Antibody mutants against competence protein ComEA

Target, ComEA from Oceanospirillales: MIKHFFTALLVLILSTSSMAFAEGKSAKININTASAKTLDKELKYVGETIAKRIVEYRRKHGNFSSIEELSNVRGIGKKVVEANKKNVVVQ

Starting antibody Fv, numbered sequentially along each chain: VH: QVQLVQSGAEVKKPGSSVKVSCKASGGSFIYYGISWVRQAPGQGLEYLGEVHPSSGITNYNKKFKGRVTITADKSTSTAYMELSSLRSEDTAVYYCARDDGDSDDYSIIMAYWGQGTMVTVSS VL: DVVMTQSPLSLPVTLGQPASISCRSSQSLTDSDGNTYLNWFQQRPGQSPRRLIYKASERDSGVPDRFSGSGSGTDFTLKISRVEAEDVGVYYCMQDVSDPITFGQGTKLEIK

Predicted complex (target, then binder):
């Protein structure tokens, strides 16, 4: 049990890294798991302060259920949502 | 174009409550936060809090904790601010303001302002 | 709370001359990306506030180019290159980096 779990976890980590590397330009950003640093770097019109608000929002209020819910974060309006909707997922 | 129209002036007794409305038109109501700011006669601007209409999520200035309630009604595109346990110090003009996110830049706070609602608290 | 301190609080200016208003914050309003969460508002007599400047230096739509903002960190300046009669009013700085949002005390600009 433990050996298979550890092996599956290692393969998942390596697979995730390989997928992200292979799809770097088209990889979508999961706003429920991405770090503030990743959100800052990858989301259009989202800097350090706004990225930290996204992380704090999901910590305080739970995961986003849609990209449109990003607009609940102060500093994120319609234009920011539209600019990122093709590059963002919720899971 | 975005317009914010607030309810009319109110005269209240100490200990009562007031509820001010802010009707938005000319834009997407649900995408942008609505903030409330007040101004006592001859004084500066003071932030009360905000609501995001899509979720109803609020953020309050802790100075007003327990006395302020801010809500939004999506069906009428109207935000409300209720202040309870009124004191003479609450005499002020109360403004609503809406954020904007239609510019080429980041979403920017308090882009559009209502005309203000005078609330007078007197015995 | 972030304290916003404006100077001067009263600013009489001769028509056509420049004006400068200072705003200082008790903590940095500039993040590691260089984004600055400092805003300037104008309130003409008897009117609602109007946003002039966001992000310390970006003019809002319809704001004349005689208005300019500058600064980063904790020190900010609003300048009017040539004051016009319509510029009479009270000017406020405001921060939205930290909760609660806070304003400066205001600077009353008057024509001498």
């Amino acid at each position: 049990m433990i050996k298979h779990f550890f092996t599956a976890l290692l393969v998942l980590i390596l697979s995730t890294s390989s997928m992200a590397f292979a799809e770097g330009k088209s990889a979508k950003i999961n706003i429920n798991t991405a770090s503030a640093k990743t959100l800052d770097k990858e989301l259009k019109y989202v800097g350090e302060t706004i990225a930290k608000r996204i992380v704090e929002y999901r910590r305080k209020h739970g995961n986003f259920s849609s990209i449109e819910e990003l607009s609940n974060v102060r500093g994120i309006g319609k234009k920011v949502v539209e600019a990122n909707k093709k590059n963002v997922v919720v899971q | 174009q975005v317009q914010l129209v607030q309810s009319g002036a109110e005269v209240k007794k100490p200990g009562s409550s007031v509820k001010v409305s802010c009707k938005a038109s000319g834009g997407s109501f649900i995408y942008y936060g609505i903030s409330w700011v007040r101004q006592a006669p001859g004084q500066g601007l003071e932030y009360l809090g905000e609501v995001h209409p899509s979720s109803g999520i609020t953020n309050y200035n802790k100075k007003f904790k327990g006395r302020v309630t801010i809500t939004a009604d999506k069906s009428t595109s109207t935000a409300y601010m209720e202040l309870s346990s009124l004191r003479s110090e609450d005499t002020a003009v109360y403004y609503c303001a809406r954020d904007d996110g239609d510019s080429d830049d980041y979403s920017i706070i308090m882009a559009y302002w209502g005309q203000g609602t005078m609330v007078t608290v007197s015995s | 709370d972030v304290v916003m301190t404006q100077s001067p609080l009263s600013l009489p200016v001769t028509l056509g001359q420049p004006a400068s208003i200072s705003c200082r914050s008790s903590q940095s309003l500039t993040d590691s990306d260089g984004n600055t969460y400092l805003n300037w508002f104008q309130q003409r007599p008897g009117q609602s506030p109007r946003r002039l400047i966001y992000k310390a230096s970006e003019r809002d739509s319809g704001v004349p180019d005689r208005f300019s903002g500058s600064g980063s960190g904790t020190d900010f300046t609003l300048k009017i290159s040539r004051v016009e009669a319509e510029d009479v009013g009270v000017y406020y700085c405001m921060q939205d980096v930290s909760d609660p949002i806070t304003f400066g005390q205001g600077t009353k600009l008057e024509i001498k």

All structures and changes in binding were computed, not measured.

1. After heavy Ser107 to Ile and light Asp31 to Leu, the antibody was predicted to hold the target far more loosely than its parent, the starting design. In CDR-H3, the serine had rested against target Gly75 and Ile76; in CDR-L1, the aspartate had hydrogen-bonded to target Thr49. The mutant could not be placed reliably, so neither edit could be singled out, and both were dropped.

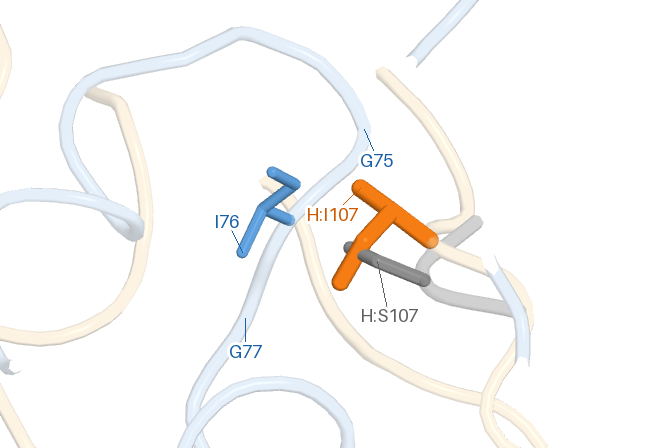
Heavy Ser107 (gray) to Ile (orange), with target Gly75, Ile76 and Gly77 in blue. Throughout, dashed lines are the polar contacts of just the one model drawn; only those that persist from model to model count as bonds in the text.

2. With light Ile101 to Gln in CDR-L3, the antibody was expected to bind less avidly than the parent. The isoleucine had only grazed target Arg74, and the mutant gave no dependable structure, leaving the decline unexplained. Isoleucine stayed.

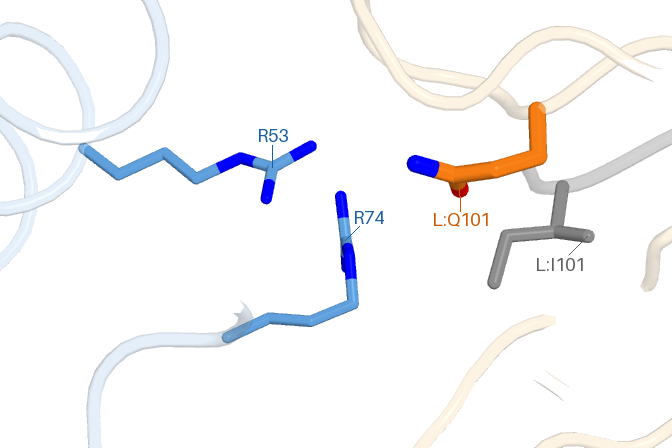
Light Ile101 to Gln, with target Arg53 and Arg74.

3. Here heavy Ile57 to Val and light Asp33 to Ser were examined. Predicted binding was greatly enhanced, and this mutant became the parent. In CDR-H2, valine preserved the packing against target Tyr57 and His61. In CDR-L1, serine replaced a negative charge near target Asp40 with a hydrogen bond to it, met Gly47 and kept the bond to the Glu48 backbone. Relieved repulsion may have helped, though the serine was not tested alone. Heavy Asp104 lost its salt bridge to target Lys79.

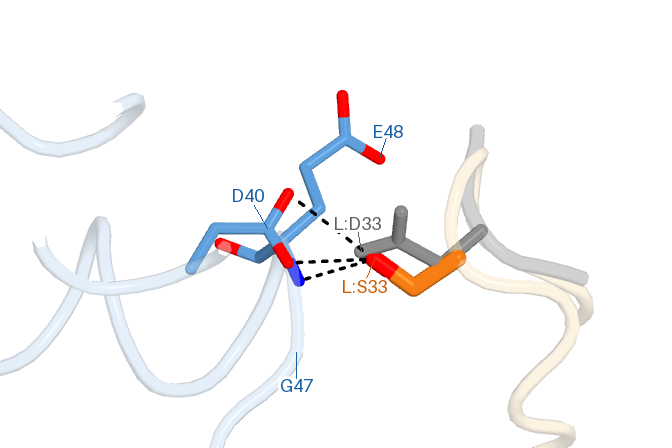
Light Asp33 to Ser, with target Asp40, Gly47 and Glu48.

4. Under light Asp31 to Thr, computed affinity moved sharply downward, and the edit was dropped. Despite lying near the like-charged target Glu48, aspartate had bonded to both the backbone and side chain of Thr49. Threonine probably could not replace those bonds, although no trustworthy model emerged to show it.

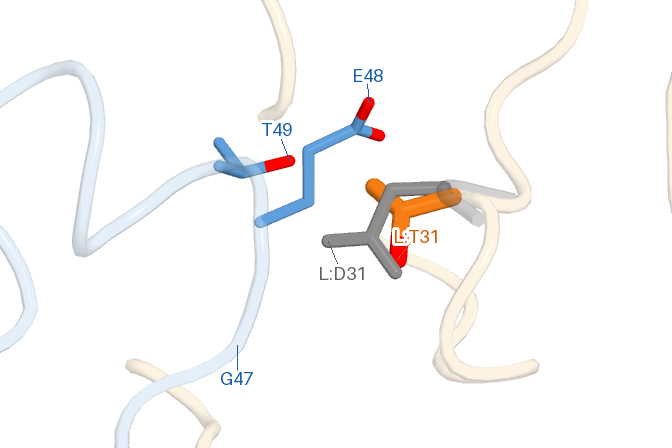
Light Asp31 to Thr, overlaid on the parent's pose, with target Gly47, Glu48 and Thr49.

5. After light Val97 to Ile in CDR-L3, the antibody was predicted to grip more tightly and became the parent. Valine had skimmed target Thr49 and Arg53, whereas the isoleucine's backbone hydrogen-bonded to Arg53. Bonds also appeared from heavy Tyr47, Ser55 and Ser107 to target Arg74, Asn72 and Gly75, respectively, suggesting that the larger side chain helped reseat the interface.

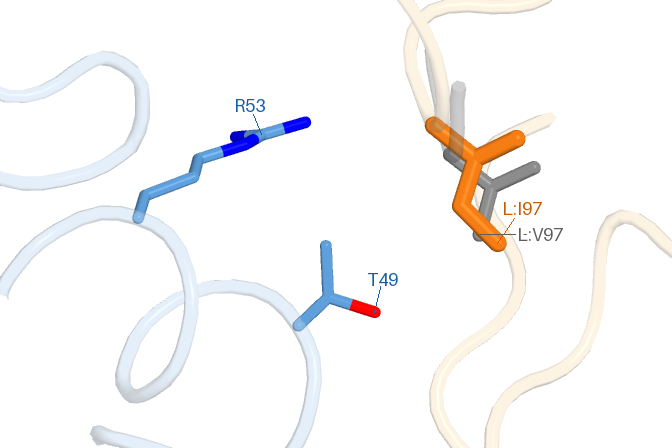
Light Val97 to Ile, with target Thr49 and Arg53.

6. With heavy His52 to Lys, light Ser32 to Tyr and light Ser33 to Asp, the antibody was expected to bind less avidly, so the parent stood. In CDR-H2, lysine bonded to the target Ser71 backbone but lacked histidine's contact with Arg74. In CDR-L1, tyrosine traded a side-chain hydrogen bond to target Glu48 for packing, while aspartate returned negative charge beside Asp40. Any of these could have contributed.

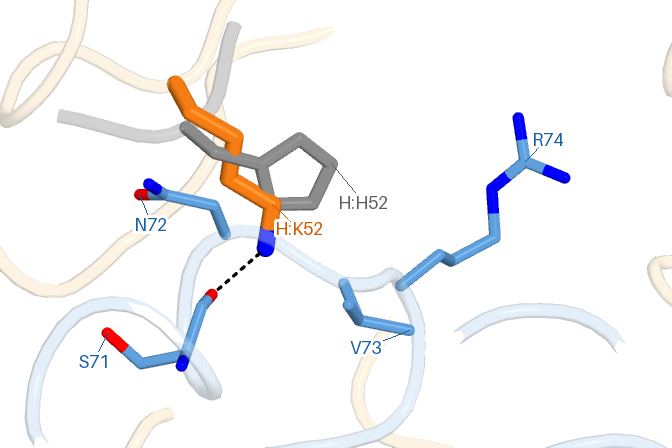
Heavy His52 to Lys, with target Ser71, Asn72, Val73 and Arg74.

7. Light Tyr37 to Val in CDR-L1 was examined next. Modelled binding was greatly diminished, and tyrosine stayed. Its ring had lain against target Thr49, which valine scarcely reached. Light Ser33 also lost its hold on target Gly47 and Glu48, so the ring may have supported the loop. New contacts with target Arg53 and Arg74 did not compensate.

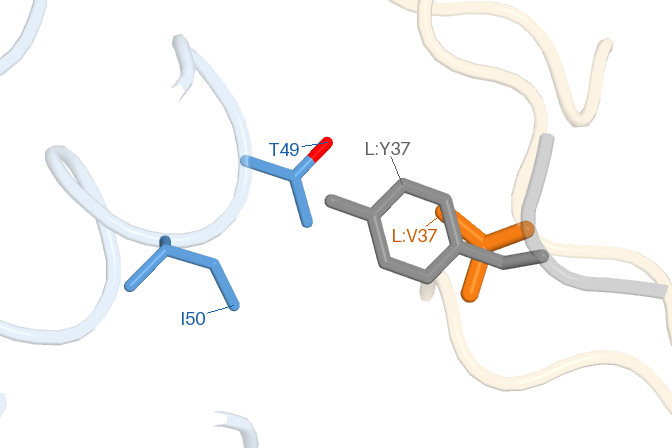
Light Tyr37 to Val, with target Thr49 and Ile50.

8. Under heavy Val57 to Ile, predicted affinity fell, and valine was retained. Both residues packed against target Tyr57 and His61, but only valine also met Asn72, and neighboring hydrogen bonds to Asn72 rearranged. This reversal isolated a benefit of valine, perhaps because its smaller size let CDR-H2 settle better.

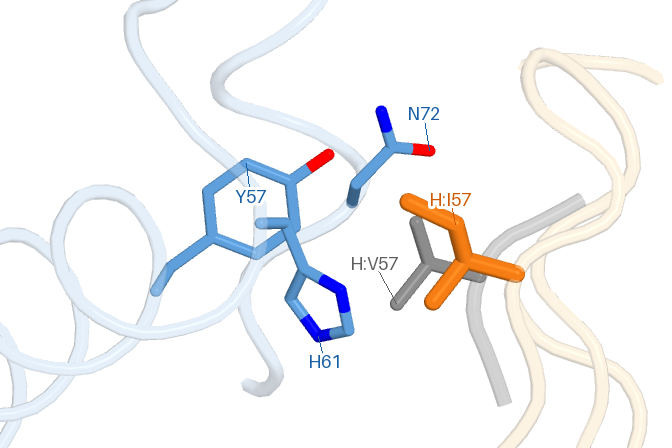
Heavy Val57 to Ile, with target Tyr57, His61 and Asn72.

9. After light Asn35 to Ser in CDR-L1, the antibody was predicted to hold on about as tightly as the parent, which was kept. Asparagine had merely brushed target Gly47, and serine made no lasting contact, so there was apparently little to lose.

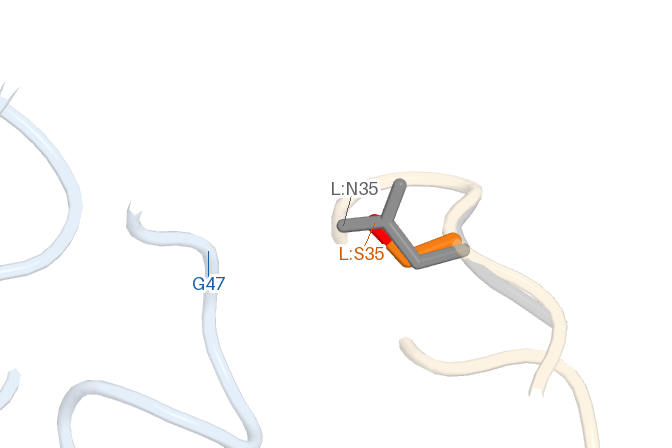
Light Asn35 to Ser, with target Gly47.

10. With light Ile101 to Tyr, the antibody was expected to bind far less avidly, and the edit was discarded. Both side chains lay against target Arg74, but the mutant lost the hydrogen bond from heavy Tyr47 to that arginine, and contacts shifted at target Asn72 and Ile76. The bulky ring may have disturbed a closely fitted site.

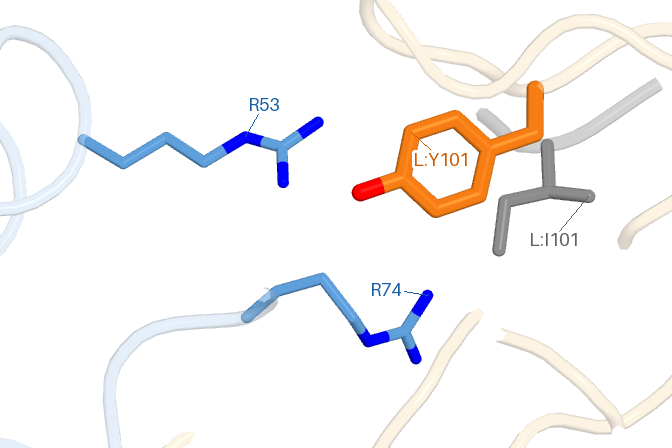
Light Ile101 to Tyr, with target Arg53 and Arg74.

11. Here light Asp31 to Glu and light Ser33 to Thr were examined. Computed binding was greatly diminished, and neither was kept. Glutamate reproduced aspartate's contacts, whereas threonine lost serine's bonds to target Asp40 and Glu48 and its packing against Gly47. Threonine's branch may have fitted poorly, but a cost from the longer glutamate could not be excluded.

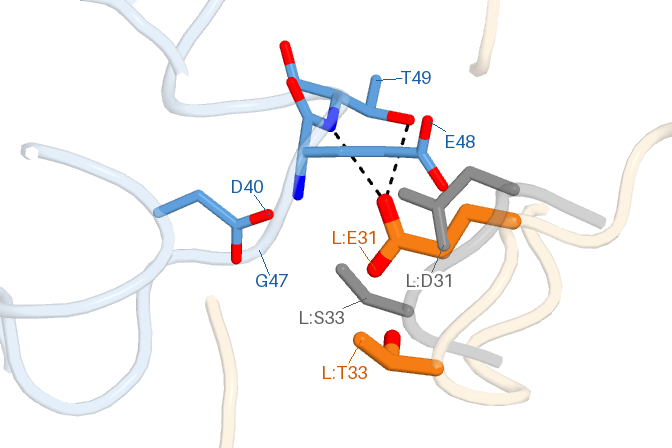
Light Asp31 to Glu and light Ser33 to Thr, with target Asp40, Gly47, Glu48 and Thr49.

12. Under heavy Glu50 to Gln, light Asp31 to His and light Ile101 to Trp, predicted affinity dropped steeply, leaving the parent in place. The CDR-H2 glutamate had formed a salt bridge with target Arg74, the isoleucine had flanked that arginine, and the aspartate had bonded to target Thr49. Lost charge and added bulk were plausible causes, but the mutant had no reliable structure to check.

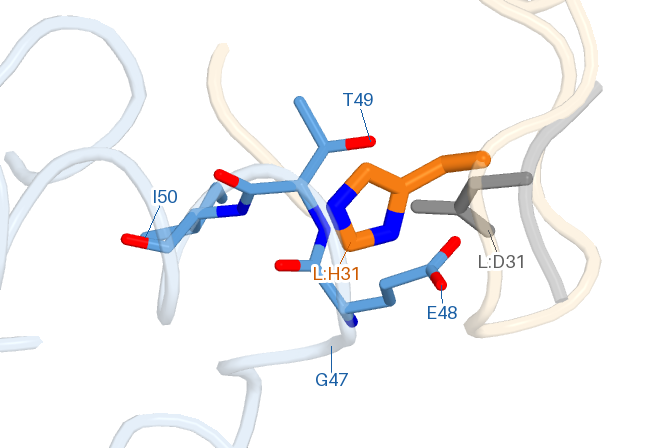
Light Asp31 to His, overlaid on the parent's pose, with target Gly47, Glu48, Thr49 and Ile50.

13. After heavy Ser55 to Tyr and heavy Asp104 to Trp, the modelled grip was about as tight as the parent's, and neither edit was adopted. In CDR-H2, tyrosine reached target Ser65, Ser66 and Glu69 but gave up serine's side-chain bond to Asn72. In CDR-H3, tryptophan covered target Tyr45, Lys79 and Ala83, where aspartate had only grazed Tyr45. Contacts lost at target Gly75 and Gly77 may have offset these gains.

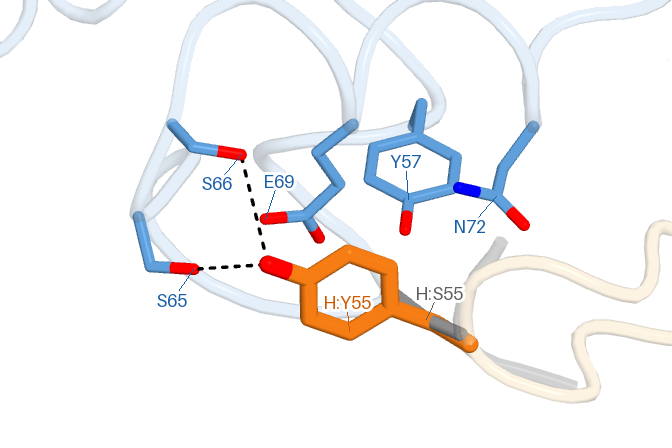
Heavy Ser55 to Tyr, with target Tyr57, Ser65, Ser66, Glu69 and Asn72.

14. With heavy Ser55 to Thr, the antibody was expected to bind much as before, and serine stayed. Threonine, which also carries a hydroxyl, preserved the hydrogen bonds to target Asn72. Its added packing against Glu69 and Asn72 brought no evident benefit.

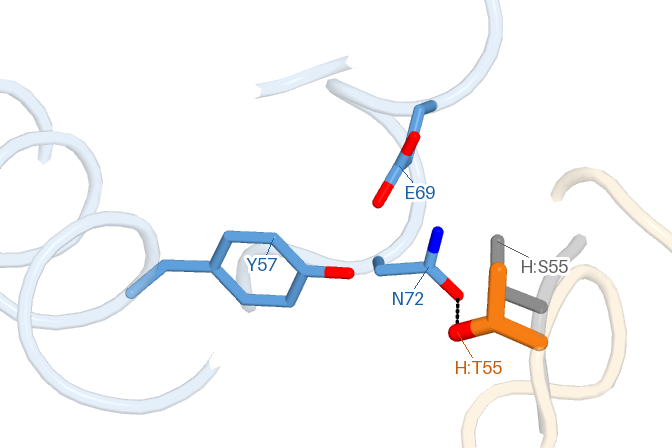
Heavy Ser55 to Thr, with target Tyr57, Glu69 and Asn72.

15. Heavy Ser28 to Glu, heavy Ser54 to Gln and heavy Asp104 to Val were examined together. Predicted binding was enhanced, and this mutant became the parent. Each old residue had made only glancing contact. In CDR-H1, glutamate formed a salt bridge with target Lys78. In CDR-H2, glutamine bonded to target Ser71 and the Glu68 backbone. In CDR-H3, valine packed against target Tyr45 and Lys79. Longer polar reach and added nonpolar surface could both have helped, but no edit was isolated.

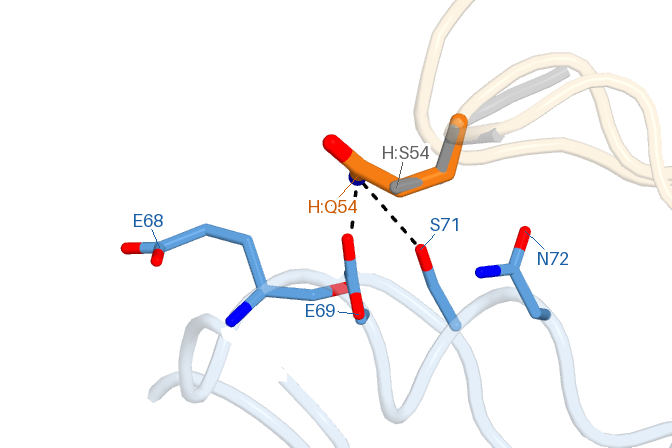
Heavy Ser54 to Gln, with target Glu68, Glu69, Ser71 and Asn72.

16. Under light Ser33 to Asp and light Tyr37 to Phe, computed affinity hardly moved, and the parent was kept. Phenylalanine maintained the packing against target Thr49, suggesting that the ring mattered more than its hydroxyl. Aspartate again replaced the hydrogen bond to target Asp40 with like-charge proximity, so that cost was either small or offset by the other edit.

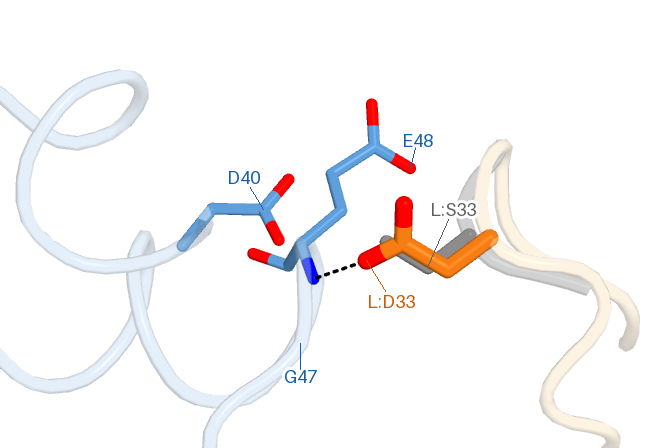
Light Ser33 to Asp, with target Asp40, Gly47 and Glu48.

Mutant 15 was the best overall, with predicted binding far stronger than at the start. It carried heavy Glu28, Gln54, Val57 and Val104, plus light Ser33 and Ile97.

Final sequence: VH: QVQLVQSGAEVKKPGSSVKVSCKASGGEFIYYGISWVRQAPGQGLEYLGEVHPQSGVTNYNKKFKGRVTITADKSTSTAYMELSSLRSEDTAVYYCARDDGDSVDYSIIMAYWGQGTMVTVSS VL: DVVMTQSPLSLPVTLGQPASISCRSSQSLTDSSGNTYLNWFQQRPGQSPRRLIYKASERDSGVPDRFSGSGSGTDFTLKISRVEAEDVGVYYCMQDISDPITFGQGTKLEIK

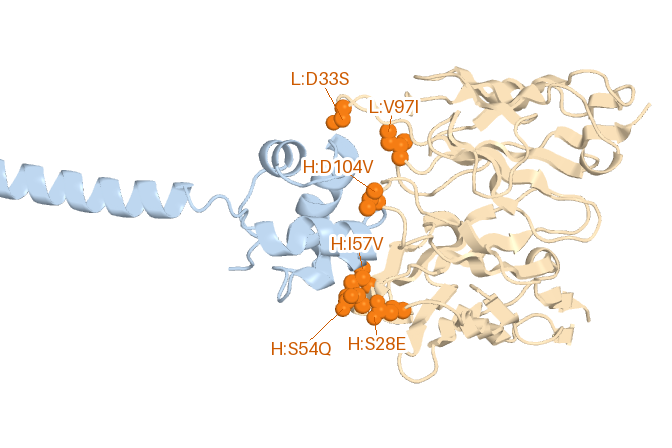
The final complex, with the target pale blue, the antibody pale orange and side chains that differ from the start as orange spheres.

The predictions favored a close fit around target Arg74, with acids at heavy 50 and light 99, a hydrogen bond from heavy Tyr47, and isoleucine at light 101. Along target Glu48 and Thr49, they favored aspartate at light 31, an aromatic ring at light 37 and, less certainly, serines at light 32 and 33. Near target Arg53, isoleucine did better than valine at light 97.

Around target Asn72, they favored valine over isoleucine at heavy 57 and accepted serine or threonine at heavy 55. An acid at heavy 28, a long polar side chain at heavy 54 and a small nonpolar one at heavy 104 were favored as a set. They argued against replacing light Asp31, removing the ring at light 37, or putting glutamine or a bulky aromatic at light 101, and showed that extra contacts alone did not ensure tighter predicted binding.